A binder for this site on SdhE, an FAD assembly factor from Alphaproteobacteria, had to cover a helical face crowded with arginines around an exposed tyrosine. Arginine is an awkward partner, because its charged tip needs acids or hydrogen-bond acceptors while its long stem can pack against nonpolar groups. All the structures and binding effects described here came from computation, not measurement.

The target was: MALSKVAGEDISTRRRRLRYRAWHRGMREMDLILGPYVDEHIGTMEEPALDRLEVLMDELDADLLAWILGQEPAPADLDPQLIADLAAHCRERHRT

The starting nanobody, numbered sequentially along its chain, was: EVQLVESGGGLVQPGGSLTLSCAASGFTISNFLVAWYRQAPGKKRELVAGIDDNGWTLYMDSVKGRFTISRDNAKNSVYLQMNSLRAEDTAVYYCAAMDLSSDGLSYDYDYWGQGTLVTVSS

Predicted starting complex, target first:
């Protein structure tokens, strides 16, 4: 799985690209979980965090949603803290 | 001076094909994400397909397998190949471009074309 970063690229360009991808996944429920999370956090993500986000975003929306909602265990090769953070973010959004 | 110009729209029978073009002038499209939107009469404008500066693509479920977005940076253009057209694909199609190298805070599109009409009718 190849990361999309470009050598010598300004990190702000990579952040804008990944933000767009987060909001435009094609499943409304997943857009509304991942998009707001990324809007809140991407401005402080450095390259290692962007790498982990991009790897997670390469997964299918149905699988991602099942993992975030706790319906299936997430693969061991994904960042478990990122999954947990998304799950927490999803619970907070539904409470308001 | 700066423009996106769509072309290639027209009248086609169900099952037919069209290729839409989105040509940029006054700026270089290579650092831009480009998306196609469509708006049918009485409906909200909706995203159809997108392609980012690295070639990553997205498609709405209703067009997957029938439409293909591509870019040709040497021609400063993006294309939407539409196959197996259906009556529900009838709409005005717009291209929009977002400068990914911008350091602005908004992720709104910087430029929009004026649209090209696609009519699918038997």

The first step put phenylalanine in place of Leu33, a CDR1 residue that lay against the target's Tyr20. The starting design was predicted to remain the better binder. The variant could not be placed reliably, though a rigid ring may have been too bulky there.

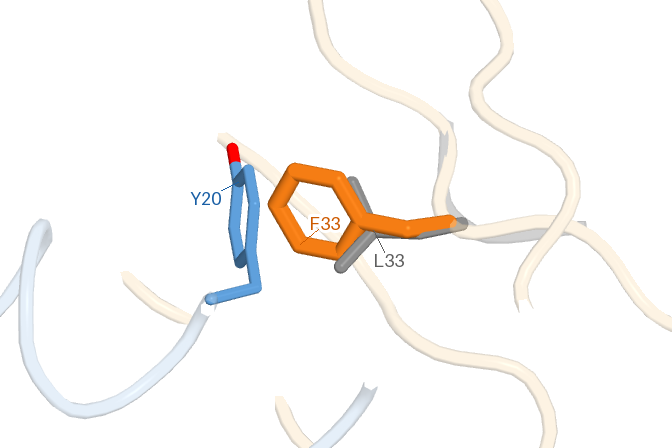
Phenylalanine (orange) in place of Leu33 (gray), overlaid on the starting pose, with the target's Tyr20 in blue. Dashes in these pictures mark polar contacts in a single prediction; the text counts only contacts that most of the models share.

Next came tryptophan in place of Tyr109, which hydrogen-bonded from CDR3 to the same target tyrosine. What this produced was weaker predicted binding, with no dependable structure. The larger indole perhaps fitted poorly beside Tyr20.

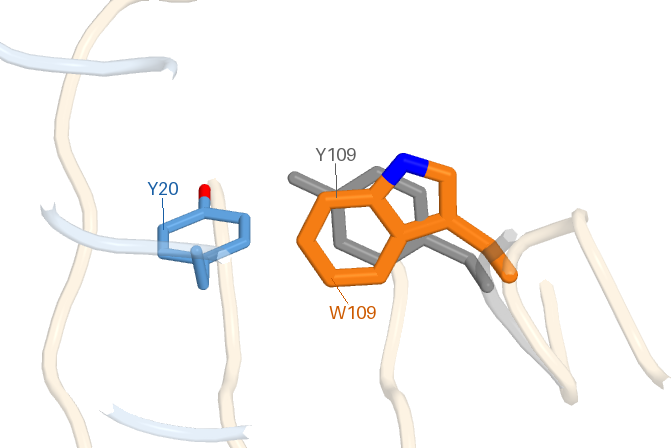
Tryptophan in place of Tyr109, overlaid on the starting pose, with the target's Tyr20.

Tyrosine in place of Asp53 was paired with tryptophan in place of Ser106. The CDR2 aspartate formed a salt bridge with the target's Arg17, close to the like-charged Glu9, and the CDR3 serine's backbone bonded to its Arg16. Modelled affinity decreased. No clear binding mode emerged, so the cost of removing the acid could not be separated from that of adding bulk.

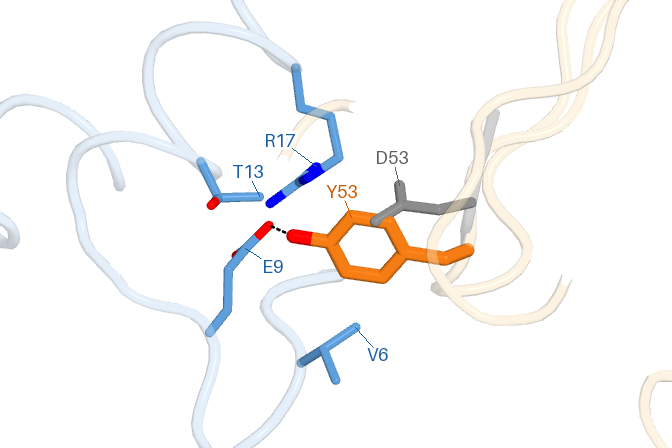
Tyrosine in place of Asp53, with the target's Val6, Glu9, Thr13 and Arg17.

Another step combined valine in place of Leu33, beside the target's Tyr20, with glutamate in place of Asp99, whose CDR3 backbone bonded to its Arg16. The starting design was again expected to bind better. The variant's placement was uncertain, and neither mutation could be blamed individually.

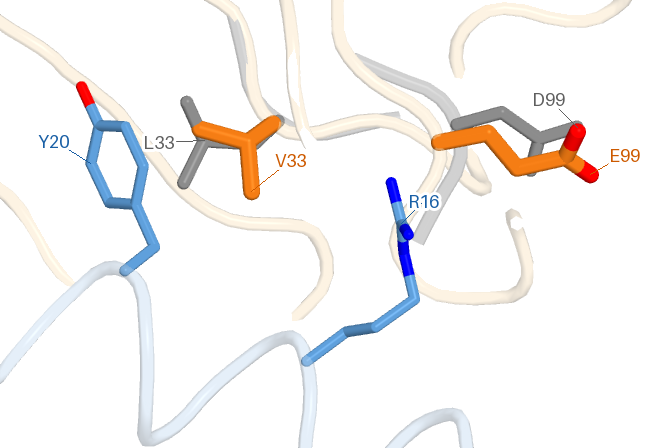
Valine in place of Leu33 and glutamate in place of Asp99, overlaid on the starting pose, with the target's Arg16 and Tyr20.

Tryptophan in place of Gly104 altered another CDR3 residue whose backbone held the target's Arg16. The result was weaker computed binding and no trustworthy complex. So large a ring may have disturbed the loop.

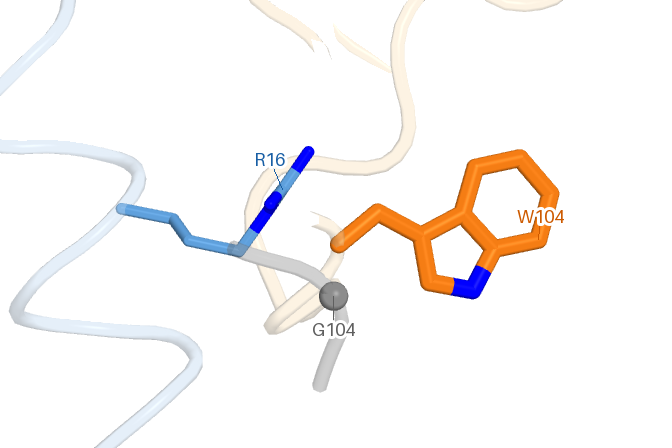
Tryptophan in place of Gly104, overlaid on the starting pose, with the target's Arg16.

Further along CDR3 came tryptophan in place of Tyr107, which rested on the target's Arg19. Predicted affinity was roughly maintained, and the mutation was not kept. The indole reached Arg16, Arg19 and Tyr20 on the target. The binder's Ser102 gained a hydrogen bond to Arg16 while its Leu100 lost a backbone bond to the target's Thr13, so the changes may have cancelled.

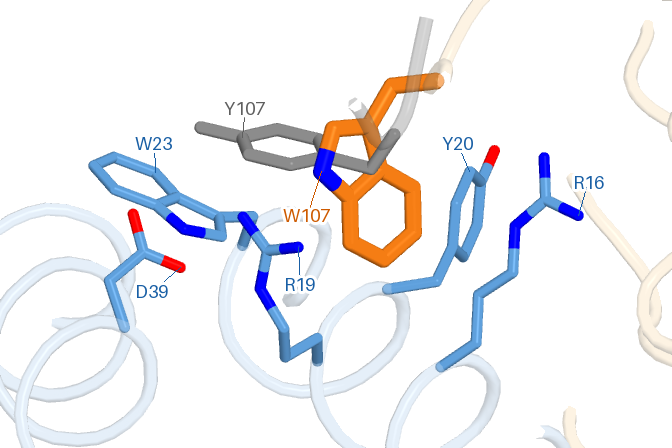
Tryptophan in place of Tyr107, with the target's Arg16, Arg19, Tyr20 and Trp23.

In CDR2, histidine went in place of Leu58, which touched the target's Tyr20 and His24. This variant was predicted to outperform the starting design and became the current lead. Histidine kept both contacts and added a hydrogen bond to Tyr20, although the binder's Met98 and Tyr109 lost their contacts with that ring. A compact side chain that could both pack and bond probably suited these two polar aromatics.

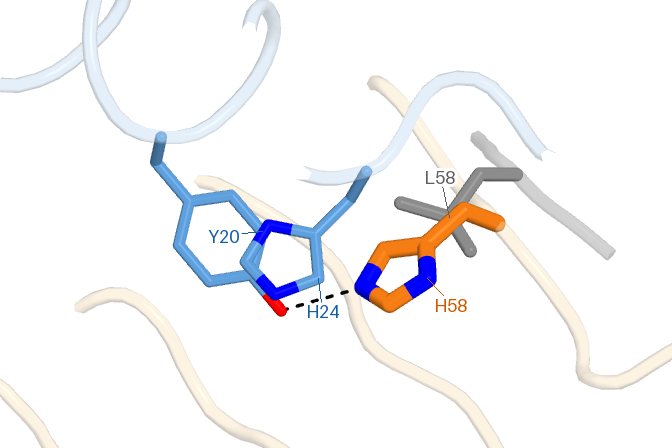
Histidine in place of Leu58, with the target's Tyr20 and His24.

On that background came tyrosine in place of Trp56, the CDR2 residue that now spanned the target's Tyr20, Arg21 and His24. This produced far weaker predicted binding, and the variant had no reliable orientation. The smaller ring presumably could not cover the same surface.

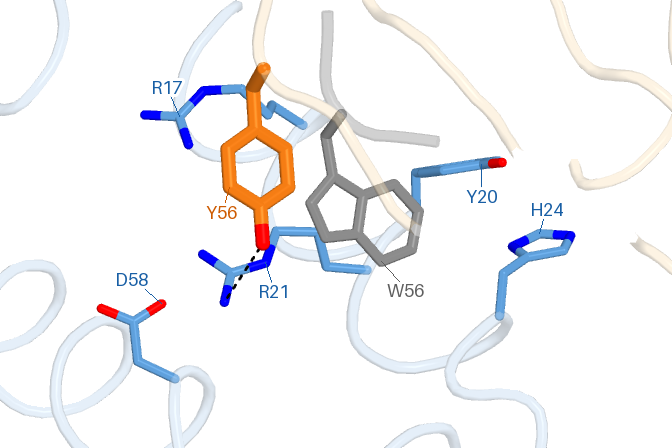
Tyrosine in place of Trp56, with the target's Arg17, Tyr20, Arg21 and His24.

Aspartate in place of Gly104 revisited the backbone contact with the target's Arg16. Computed affinity stayed about level, so glycine remained. The backbone bond survived, but the new acid formed no salt bridge, and the binder's Asp103 came near the target's Asp10. That repulsion may have offset any general attraction to the arginines.

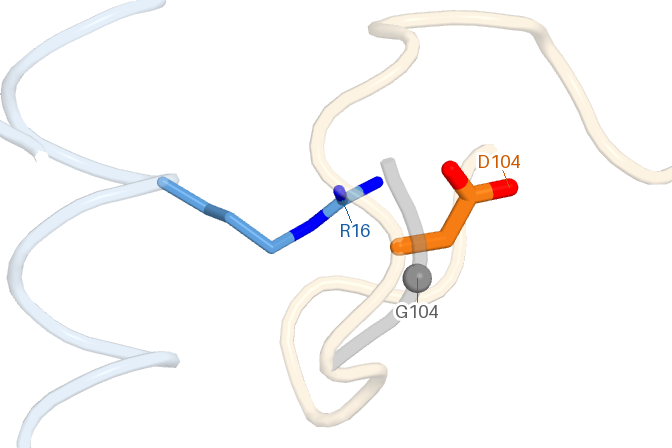
Aspartate in place of Gly104, with the target's Arg16.

Leucine was then tried in place of Tyr107, which in the current lead lay against the target's Arg16 and Arg19 and hydrogen-bonded to the latter. The variant was modelled as the better binder and took over as the current lead. Leucine packed against the target's Arg19 and Tyr20, while Arg16 gained contacts with the binder's Met98 and Ser102 and lost its bond to Gly104. Since tryptophan had brought no advantage here, nonpolar fit seemed to matter more than size.

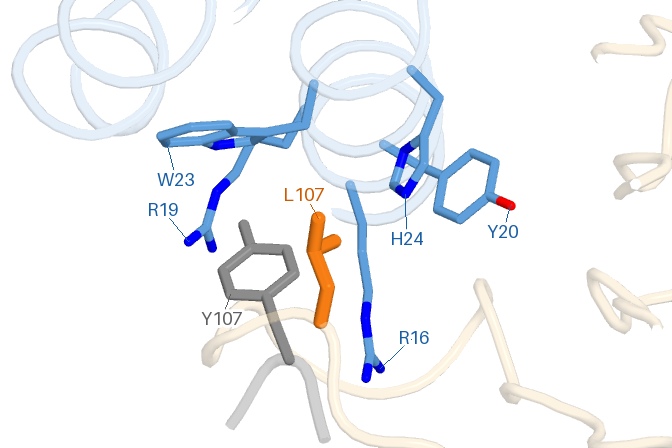
Leucine in place of Tyr107, with the target's Arg16, Arg19, Tyr20, Trp23 and His24.

The next step joined valine in place of Leu33, still against the target's Tyr20, with isoleucine in place of Gly104, now without a persistent target contact. What the pair produced was tighter predicted binding, and both entered the current lead. Valine kept the Tyr20 contact, and isoleucine restored the backbone bond to the target's Arg16. The binder's Leu100 and Leu107 gained packing on Arg17 and Arg16 respectively, while its Met98 and Ser102 let go of Arg16 and Leu100 lost its bond to the target's Thr13. CDR3 may have settled more favorably, but neither mutation was tested alone, and valine had also appeared in a losing pair.

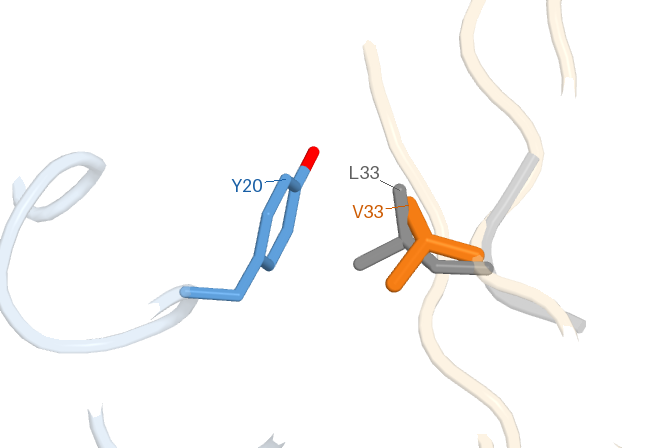
Valine in place of Leu33, with the target's Tyr20.

Aspartate in place of Asn54 then accompanied tyrosine in place of Trp56. The CDR2 asparagine bonded to the backbone of the target's Ser4 and touched its Arg17, while the tryptophan covered Tyr20, Arg21 and His24. Predicted affinity fell steeply. Aspartate made a salt bridge with Arg21, and tyrosine touched Arg21 and bonded to the His24 backbone but did not pack against Tyr20. Given tyrosine's earlier result alone, losing the indole was the likelier cause.

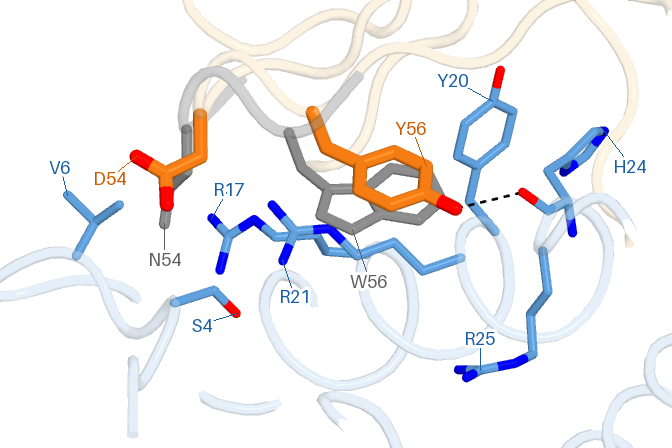
Aspartate in place of Asn54 and tyrosine in place of Trp56, with the target's Ser4, Arg17, Tyr20, Arg21 and His24.

In CDR3, tryptophan in place of Met98 came with asparagine in place of Leu100. The methionine lay against the target's Tyr20, and the leucine against its Arg16 and Arg17. The current lead was expected to be much the better binder. With no credible structure for the variant, crowding at 98 and lost nonpolar packing at 100 both remained possible explanations.

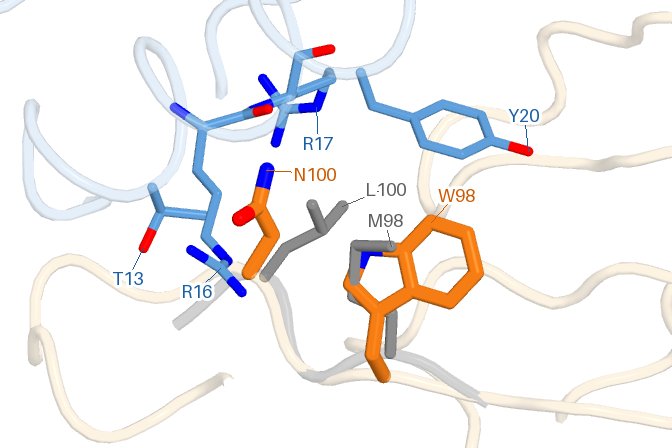
Tryptophan in place of Met98 and asparagine in place of Leu100, overlaid on the earlier pose, with the target's Thr13, Arg16, Arg17 and Tyr20.

Aspartate in place of Asn54, the partner of the target's Ser4 and Arg17, was also tried alone. It left modelled binding essentially unaltered and was not carried forward. Aspartate merely touched Ser4, suggesting that the hydrogen bond was dispensable and that the earlier pair had suffered mainly at position 56.

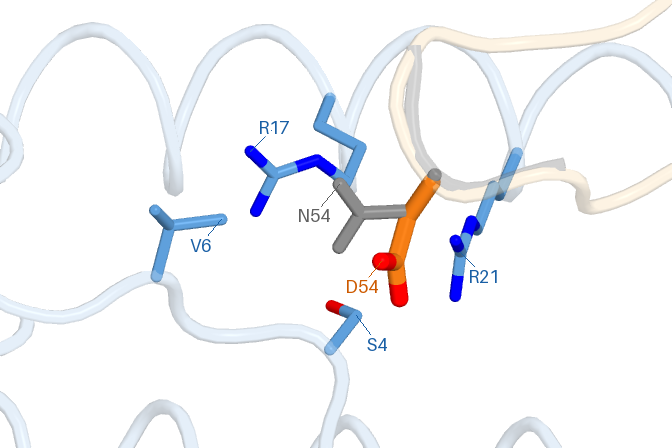
Aspartate in place of Asn54, with the target's Ser4, Val6, Arg17 and Arg21.

Tyrosine in place of His58 was combined with tyrosine in place of Asp99. The histidine bonded to the target's Tyr20 and packed against it and His24, while the aspartate's backbone held the target's Arg16. Computed affinity decreased sharply. The backbone bond at 99 persisted, but Tyr58 kept only His24. The binder's Leu47 reached His24 and its Ser101 bonded to the target's Thr13, whereas its Leu107 left Arg16 and its Asp103 approached the target's Asp10. Losing hold of Tyr20 was a plausible cause, though either mutation could have contributed.

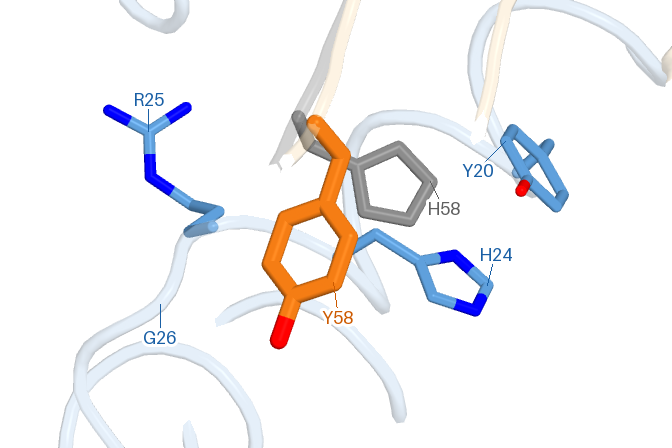
Tyrosine in place of His58, with the target's Tyr20, His24, Arg25 and Gly26.

Glutamate in place of Ser102 changed a CDR3 residue that only grazed the target's Arg16. The variant was predicted roughly to match the current lead, which stayed. Glutamate formed a salt bridge with Arg16, and the binder's Asp103 touched the target's Ser12. The binder's Ile104 packed against Arg16 but switched its backbone bond to Arg19. The salt bridge may only have repaid the cost of shedding water and rearranging the loop.

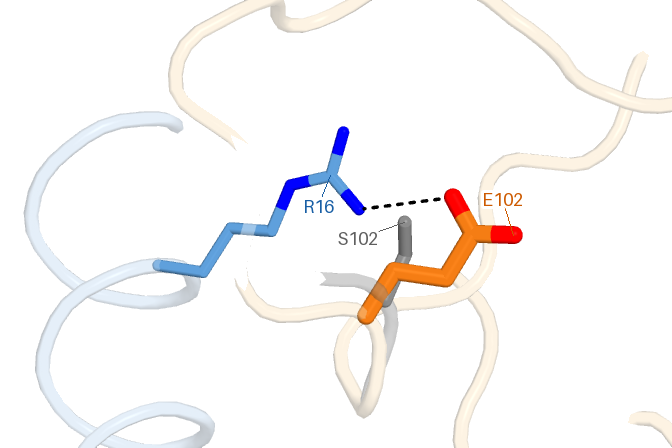
Glutamate in place of Ser102, with the target's Arg16.

Threonine in place of Trp56 put a small polar residue where the indole had covered the target's Tyr20, Arg21 and His24. This produced far weaker predicted binding and no convincing complex. As with tyrosine, lost contact area was the likely reason.

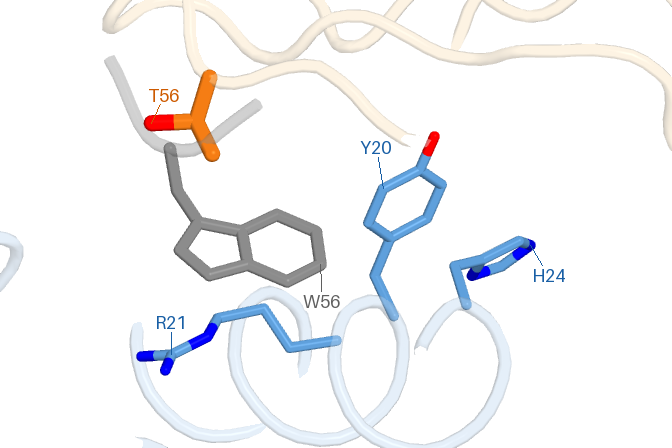
Threonine in place of Trp56, with the target's Tyr20, Arg21 and His24.

The best design overall carried valine in place of Leu33, histidine in place of Leu58, isoleucine in place of Gly104 and leucine in place of Tyr107. It was predicted to bind far better than the start, with moderate confidence in the modelled interface.

Its sequence was: EVQLVESGGGLVQPGGSLTLSCAASGFTISNFVVAWYRQAPGKKRELVAGIDDNGWTHYMDSVKGRFTISRDNAKNSVYLQMNSLRAEDTAVYYCAAMDLSSDILSLDYDYWGQGTLVTVSS

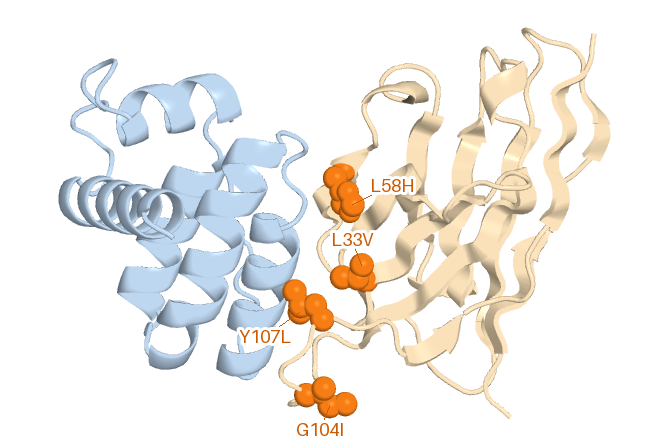
The whole final complex, with the target pale blue, the binder pale orange and the side chains that differ from the start as orange spheres.

The predictions favored a binder that enclosed the target's Tyr20, with the broad indole of Trp56, a packing and hydrogen-bonding histidine at 58, and modest nonpolar side chains at 33 and 98. Against the target's arginines, they favored leucines at binder positions 100 and 107. The best model also retained acids at 52 and 53, paired with the target's Arg21 and Arg17 respectively, and held its Arg16 and Arg19 through the CDR3 backbone at 99 and 104 to 106. Isoleucine at 104 was supported only together with valine at 33.

Extra acids at 54, 102 or 104 brought no predicted gain despite the positive surface. The predictions argued against phenylalanine at 33, against tryptophan at 104 or 109, and strongly against the paired changes at 98 and 100 or at 58 and 99. Their most consistent warning was against giving up Trp56 for a smaller side chain.